The target is a glyoxalase from Vibrio, possibly a single domain of it.

Target sequence: MSGQFHHISLTVSDLIVSQKFYALFGYQLERNFQDEQVTIHMLENQGSRIELFHFNGEAFTPTPEPLMTLRRMGITHFALRVSGLETFHRKLSEVTNITTIYNARLGSFRYFFCSDPDGNQIEVIEE

Starting minibinder: MVKPEFFHKVEGNYIFPYYRSRKGEVYKLQIIYSKNIESEEEVKKILKKYEKRLKFMAELLEEDD

Predicted structure:
């Protein structure tokens, strides 16, 4: 028996703004659903998926200012693999909060962190 | 057609930026947290700091309208 990762799901304050943000990484709308309560967009890029939920008429609860801590229980971040890490770093600096580029202690890859429109932490990585 | 426009709301320590596109669609842009929002002058300074980022997203939003 086996399983594999399918997607991460994000509740977002503005569906189109988030879709445009993830389009910078090549994500495009694959499927959608809408009823009176929710709109759901499944974004896809080369077999990986990000699902966006927007709940109609519900109060938005902002995420806290981004904190780069691995000492809290739960999901700390997710990662997106890119080609051209410096190009992404420069582009994303015009869009959101980013860190400097780090060299990984484990392995020989480089990375930085950025925030999505709702404050979710994304590790942008080049192997 | 309408005139495109940035506007915002303030609630507590959060600034909620909005963009109205040429087609009249209103988008909720990246929320800005600041620990001590005490005046509209401070809000304007913060929005000026983020102006480039807000404009960049607005341009992306207009490309597909």
């Amino acid at each position: 028996m086996s399983g594999q990762f399918h997607h991460i799901s994000l509740t977002v304050s503005d569906l189109i703004v988030s879709q445009k943000f993830y389009a910078l990484f090549g994500y495009q709308l694959e499927r959608n659903f809408q009823d009176e309560q929710v709109t759901i967009h499944m974004l896809e890029n080369q077999g990986s998926r990000i699902e966006l939920f927007h709940f109609n008429g519900e109060a938005f609860t902002p995420t806290p200012e981004p904190l780069m801590t691995l000492r809290r229980m739960g999901i700390t971040h997710f990662a997106l693999r890119v080609s051209g890490l410096e190009t992404f770093h420069r582009k994303l600096s015009e869009v959101t909060n980013i860190t400097t580029i780090y060299n990984a202690r484990l392995g020989s890859f480089r990375y930085f962190f950025c925030s999505d429109p709702d404050g979710n932490q994304i590790e942008v990585i080049e192997e | 057609m309408v005139k495109p426009e940035f506007f915002h709301k303030v609630e507590g320590n959060y600034i909620f930026p909005y963009y109205r596109s040429r087609k009249g669609e209103v988008y909720k842009l990246q929320i800005i947290y600041s620990k001590n929002i005490e005046s509209e002058e401070e809000v304007k300074k913060i929005l000026k700091k983020y102006e480039k980022r807000l404009k960049f997203m607005a341009e992306l939003l207009e490309e597909d309208d």

Every structure and every effect on binding here is a computer prediction, not a measurement.

What happens if binder Tyr27, on the third strand, becomes Leu? In the starting design, our first reference, its ring lies against target Asp14, Ile16 and Val17. Predicted affinity decreases sharply, and the variant cannot be placed reliably on the target. Leucine is hydrophobic, but probably too short and branched to stand in for a flat ring.

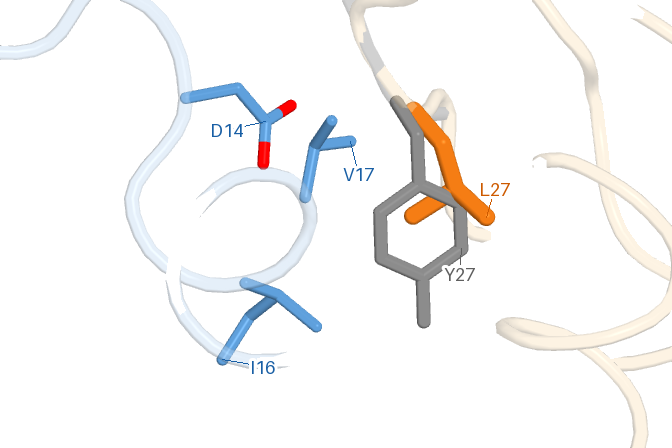
Tyr27 to Leu, laid onto the earlier pose, with the old side chain gray, the new one orange and target Asp14, Ile16 and Val17 blue. In every panel, a dashed line is a polar contact in that particular model; the text goes by what most predictions agree on, which may be fewer bonds.

How does Phe56 to Asp fare, at a position on the binder's helix that rests on target Val95? Computed binding goes far down, and no convincing complex emerges. A carboxylate is costly to strip of water, and a valine neighbor would likely offer nothing in return.

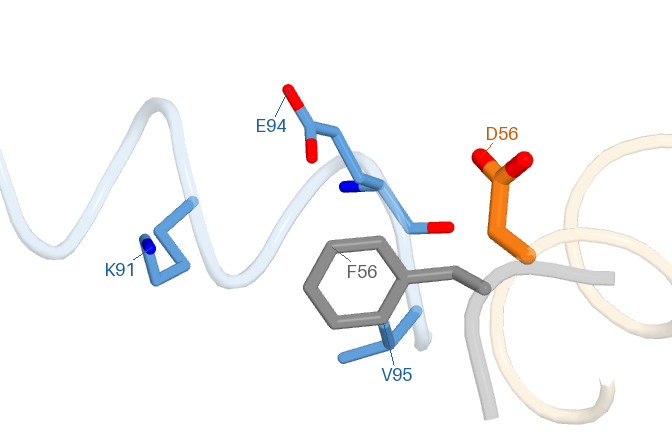
Phe56 to Asp, with target Lys91, Glu94 and Val95.

What about Gln30 to Leu, in a binder loop? The glutamine hydrogen-bonds to target Thr96 and touches Pro117. This variant is inferior by the score, and its placement is uncertain. Leucine is similar in size but its side chain cannot hydrogen-bond, which may account for the loss.

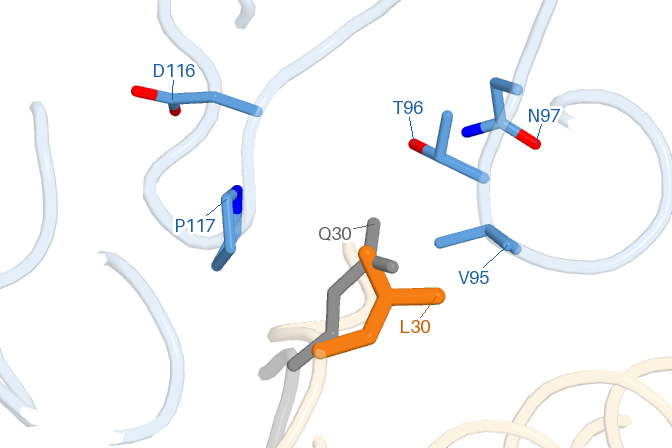
Gln30 to Leu, with target Thr96, Asn97 and Pro117.

Does Tyr27 to Met suit the patch formed by target Asp14, Ile16 and Val17? Predicted binding is greatly reduced, with no dependable pose. Methionine is longer and more flexible than leucine, so the two results suggest that hydrophobicity alone is not enough here and that shape matters.

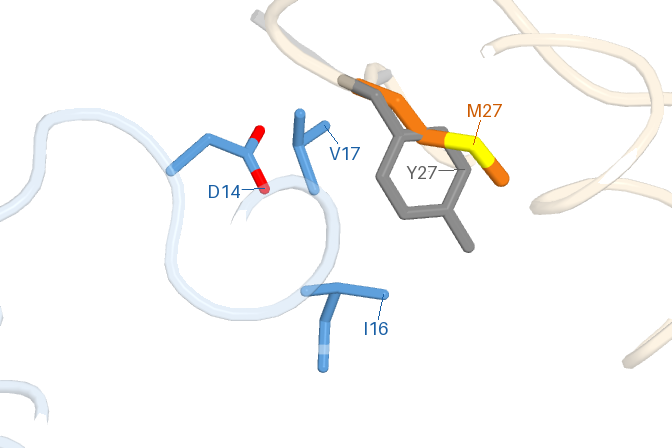
Tyr27 to Met, laid onto the earlier pose, with target Asp14, Ile16 and Val17.

What follows from Asp64 to Tyr, in the binder's tail, where the aspartate only grazes target Lys20? The result is a predicted loss, and the binder's position becomes unclear. So faint a contact explains little, though removing a negative charge near a lysine may contribute.

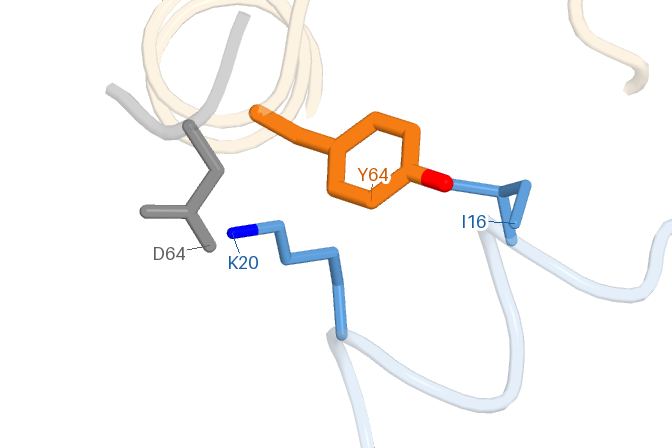
Asp64 to Tyr, with target Ile16 and Lys20.

And Arg53 to His, on the binder's helix? The arginine lies along target Val95 and Thr96 and hydrogen-bonds to Asn97. Predicted affinity increases greatly, and this variant becomes the reference. His53 sits against target Thr96, hydrogen-bonding to both its side chain and its backbone, and makes a main-chain hydrogen bond with target Glu94. The binder shifts: its Lys28 gains a backbone hydrogen bond to target Ser13 and its Leu29 meets Val17, while some contacts go, including that of its Tyr33 with target Glu65. A compact polar ring plausibly lets the helix settle closer than the long arginine does.

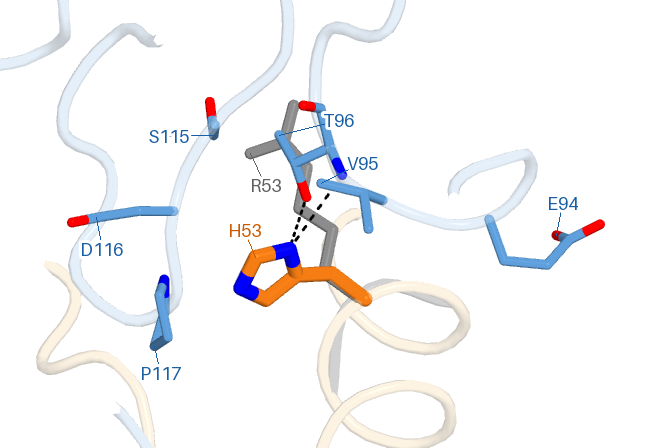
Arg53 to His, with the old binder laid onto the new pose, beside target Glu94, Val95, Thr96 and Pro117.

Does Glu59 to Lys matter, when this residue of the binder's helix has no lasting contact with the target? Computed binding goes down. The lysine finds no steady partner either, but the pose moves, drawing binder Gln30 and Ile31 to target Pro117 and undoing the hydrogen bond from Lys28 to target Ser13. No direct contact explains this, though the charge reversal may act at a distance.

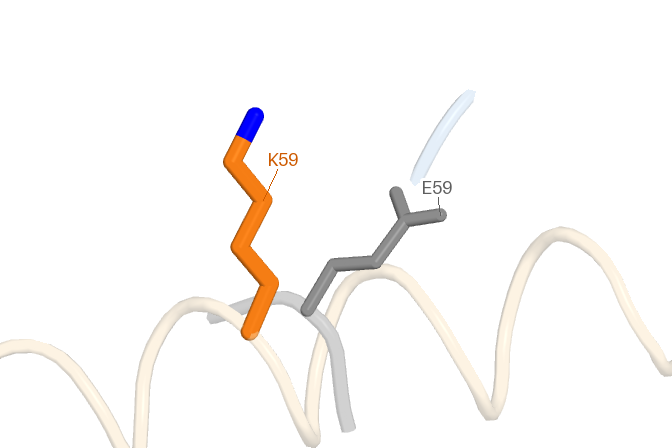
Glu59 to Lys, with no target residue near enough to draw.

What would Phe56 to Pro do? In the current reference, the binder's phenylalanine lies among target Phe21, Leu24, Leu92 and Val95. The predicted loss is large, and the complex has no trustworthy arrangement. Proline lacks the backbone hydrogen that a helix needs, so it probably distorts this segment.

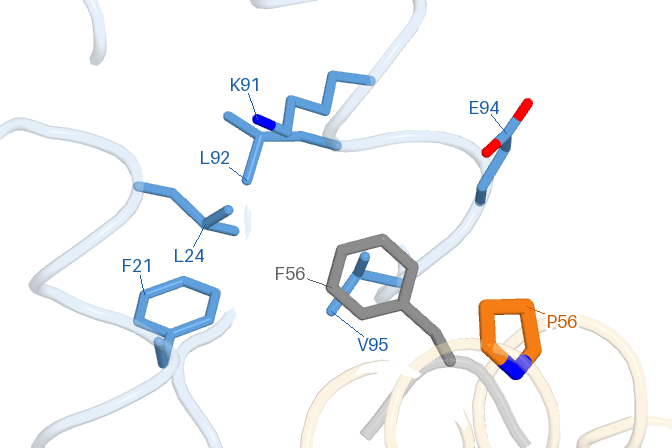
Phe56 to Pro, with target Phe21, Leu24, Leu92 and Val95.

How about Phe56 to Gln, facing those same hydrophobic target residues? The variant is far inferior by the score and has no well-defined pose. Glutamine is comfortable in helices, so the likelier trouble is its polar amide pressed toward a nonpolar surface.

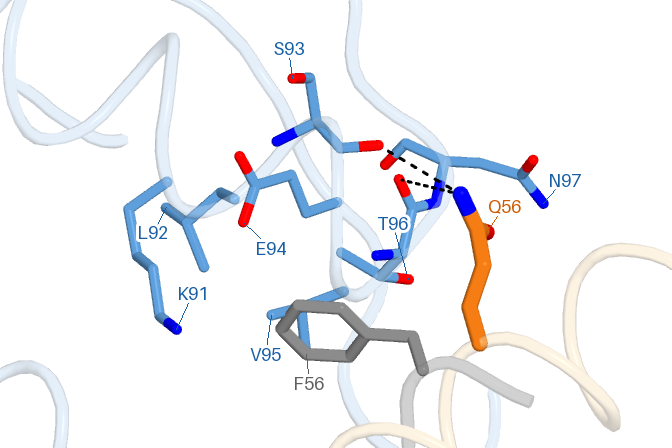
Phe56 to Gln, with target Lys91, Leu92, Glu94 and Val95.

What of Phe56 to Gly, which takes the ring away from target Phe21, Leu24, Leu92 and Val95? Predicted binding is improved, and Gly56 joins His53 in the reference. The glycine only brushes target Glu94 and Val95. Binder Leu60 now reaches Val95, while binder Lys52 loses its salt bridge to Glu94. Glycine usually destabilizes a helix, but here it may allow a better fit by removing bulk without adding a polar group or a kink.

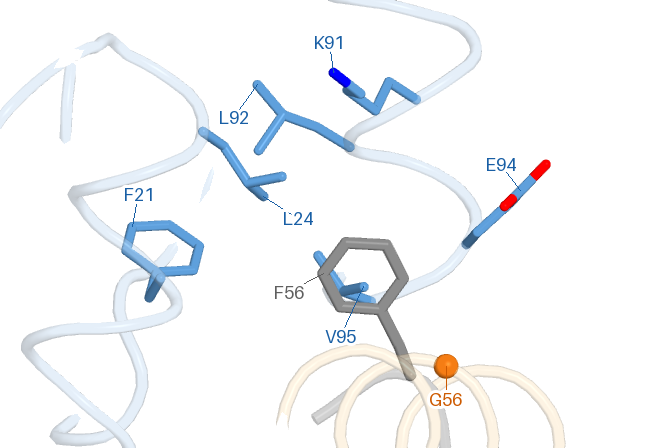
Phe56 to Gly, with target Phe21, Leu24, Glu94 and Val95.

What does Tyr27 to Phe change, with the binder's tyrosine now resting on target Ile16 and Val17? Predicted binding is essentially unchanged, so the reference keeps Tyr27. Phenylalanine covers the same residues. Set beside the leucine and methionine variants, made on an earlier reference, this suggests that the aromatic ring matters and the hydroxyl is dispensable.

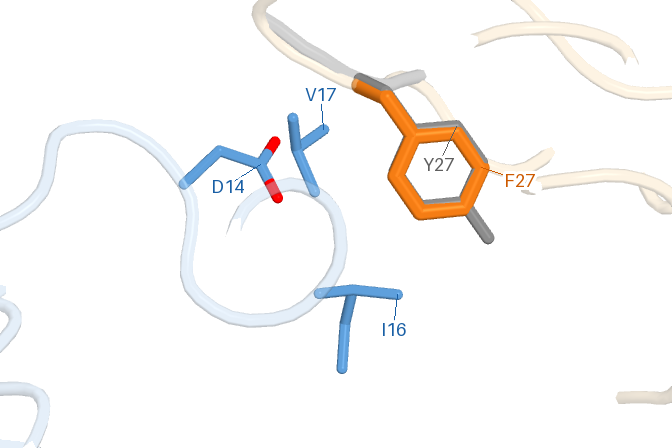
Tyr27 to Phe, with target Asp14, Ile16 and Val17.

Where does Lys52 to His lead, given that this lysine on the binder's helix leans on target Glu94? Computed binding goes up, and His52 is carried forward. The histidine hydrogen-bonds to the backbone of target Ser93 and Thr96 and lies against Thr96 and Asn97. Elsewhere, binder Tyr14 picks up target Thr61, and binder Lys28 regains a backbone hydrogen bond to Ser13 that it lost when Gly56 came in. A short, rigid hydrogen-bonding group seems to match this exposed target backbone better than a flexible charged one.

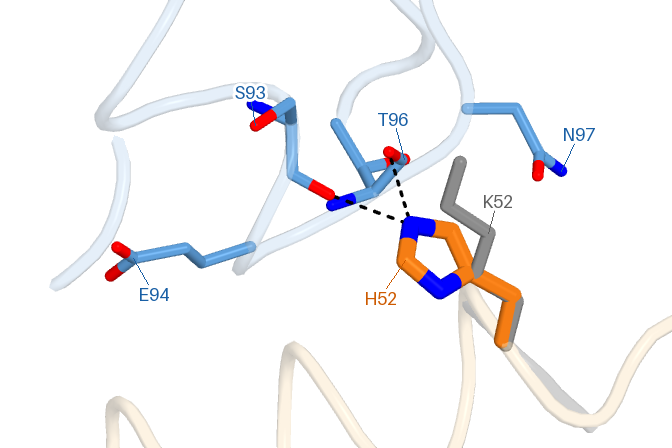
Lys52 to His, with the old binder laid onto the new pose, beside target Ser93, Glu94, Thr96 and Asn97.

What should we expect from Met57 to Phe? This methionine on the binder's helix touches target Phe21, Val95 and Pro117 and shares a main-chain hydrogen bond with Val95. Predicted affinity holds about level, and Met57 stays. The ring keeps those contacts and adds target Val17, Thr96 and Asp116, but binder Leu60 parts from Phe21. The gains and the loss may simply cancel.

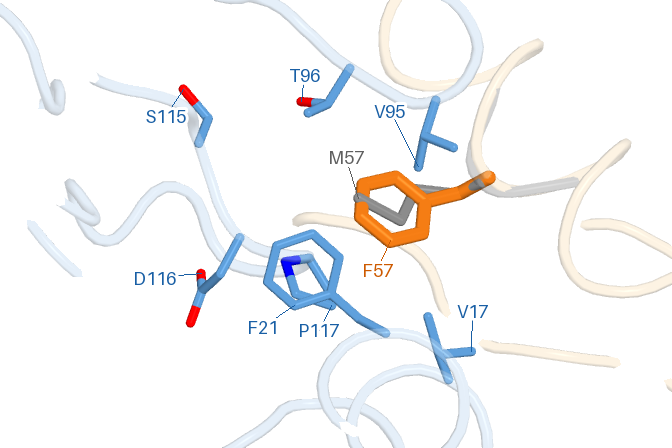
Met57 to Phe, with target Val17, Phe21, Val95 and Pro117.

How does Gly56 to Asp play out in this newer reference, where the glycine just skims target Glu94 and Val95? Predicted affinity decreases steeply, leaving no credible pose. As in the starting design, a negative charge probably sits badly beside a hydrophobic valine and an acidic glutamate.

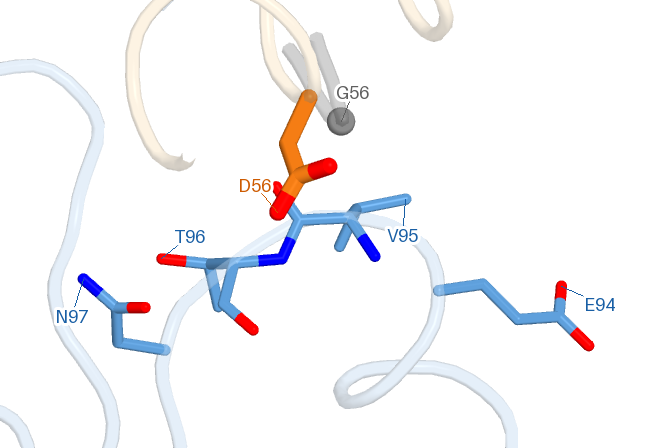
Gly56 to Asp, with target Glu94, Val95, Thr96 and Asn97.

What comes of Leu61 to Val, late in the binder's helix, where the leucine touches target Val17? The variant is about even by the score, and the reference stands. Valine contacts target Val17 and Lys20. Binder Met57 also reaches Val17 as binder Leu29 leaves it, though Met57 gives up its hydrogen bond with target Val95. The neighbors appear able to rearrange around a smaller hydrophobic side chain.

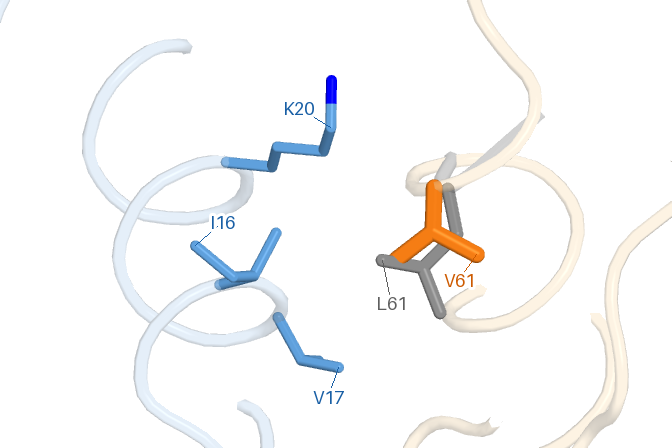
Leu61 to Val, with target Ile16, Val17 and Lys20.

And next door, Leu60 to Thr? This binder leucine nestles against target Lys20, Phe21 and Leu24. Predicted binding is severely reduced, and the binder cannot be positioned with confidence. Threonine is shorter, more polar and less suited to a helix, so it likely leaves this hydrophobic face poorly covered.

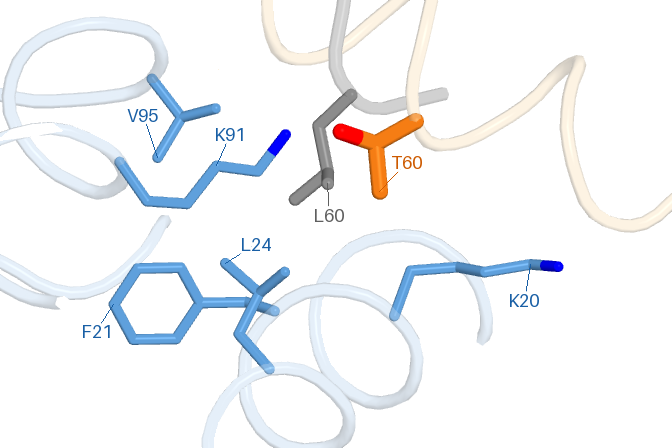
Leu60 to Thr, with target Lys20, Phe21 and Leu24.

Does Tyr14 to Phe make a difference on the binder's second strand, where the tyrosine meets target Thr61 and Pro62? Computed binding stays about the same, and Tyr14 is retained. Phenylalanine keeps the contact with Pro62 but not Thr61, which suggests that the hydroxyl and the threonine contact contribute little.

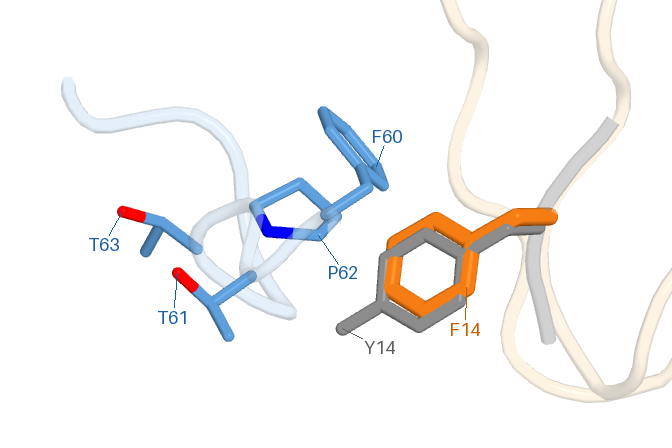
Tyr14 to Phe, with target Phe60, Thr61, Pro62 and Thr63.

What is the effect of Gly56 to Pro, where the binder's glycine makes only glancing contact with target Glu94 and Val95? It brings a large predicted loss. Proline does rest on Val95, but binder His52 loses its hydrogen bonds to the backbone of target Ser93 and Thr96. His52 is one helical turn away, so a distortion caused by proline could well pull it out of line.

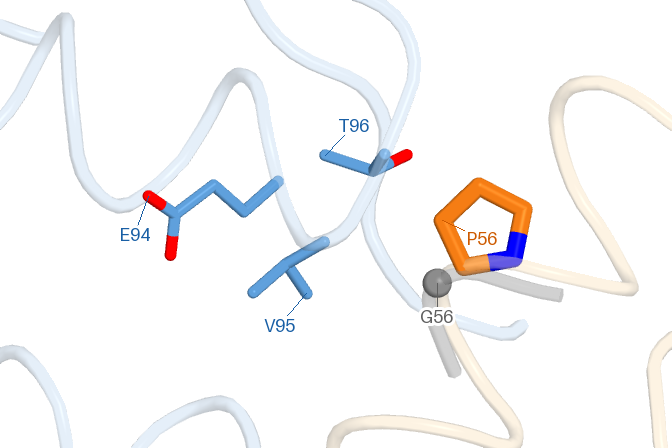
Gly56 to Pro, with target Glu94, Val95 and Thr96.

How does the interface respond to Leu29 to Tyr? This binder loop residue touches target Val17 and makes a backbone hydrogen bond to Ser13. The variant is far inferior by the score, and the substitution is not kept. The hydrogen bond survives, but the Val17 contact goes. Binder Lys28 also loses its bond to target Ser13, and binder His53 and Met57 lose contacts with Pro117, the histidine turning toward target Val95 and Thr96. The larger ring probably does not fit the leucine's space and unsettles the surrounding interface.

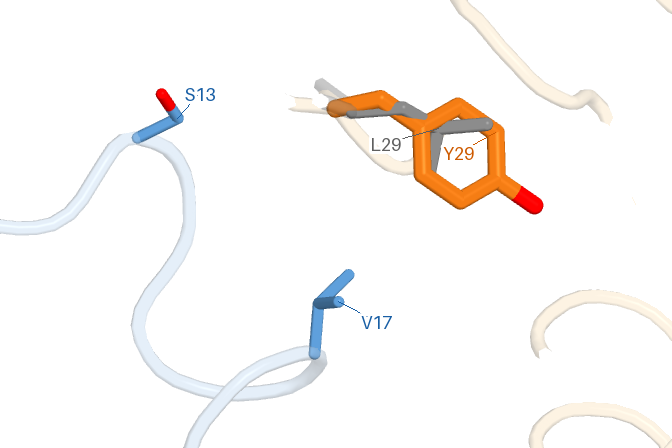
Leu29 to Tyr, with target Ser13 and Val17.

The best design of the series carries Lys52 to His, Arg53 to His and Phe56 to Gly. It is far superior to the start by the score, and its interface is predicted with confidence.

Final sequence: MVKPEFFHKVEGNYIFPYYRSRKGEVYKLQIIYSKNIESEEEVKKILKKYEHHLKGMAELLEEDD

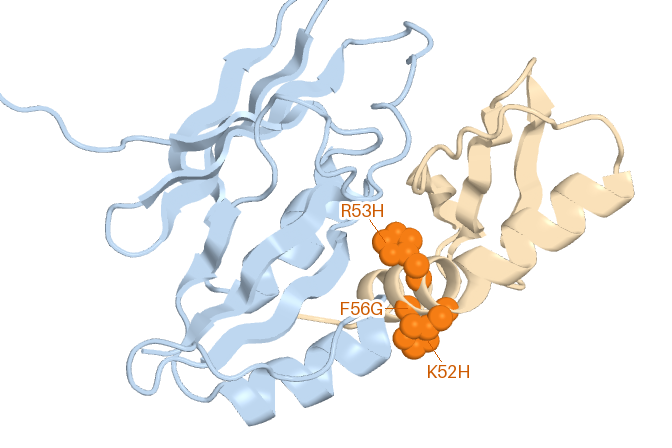
The whole final complex, with the target pale blue, the binder pale orange and the side chains that differ from the start as orange spheres.

So what does this target want from a binder? Along target Ser93 to Asn97 and nearby Pro117, the predictions favor compact side chains that can hydrogen-bond to exposed backbone, here histidines at binder positions 52 and 53. At position 56 they favor glycine over phenylalanine, and either one far over aspartate, glutamine or proline.

On the target helix bearing Ile16, Val17, Lys20, Phe21 and Leu24, they favor hydrophobic side chains of fitting shape: an aromatic ring at binder position 27 and leucines at 29 and 60. There is more latitude elsewhere in the binder, with Met or Phe at 57, Leu or Val at 61, and Tyr or Phe at 14 against target Pro62. Backbone hydrogen bonds from binder Lys28 and Leu29 hold the target loop around Ser13 in the modelled complex.

The predictions argue most strongly against Leu or Met at binder position 27, Tyr at 29, Thr at 60, and proline or the polar residues tried at 56. They also disfavor Leu in place of Gln30, Lys in place of Glu59 and Tyr in place of Asp64, even though those two acidic residues make little or no contact with the target.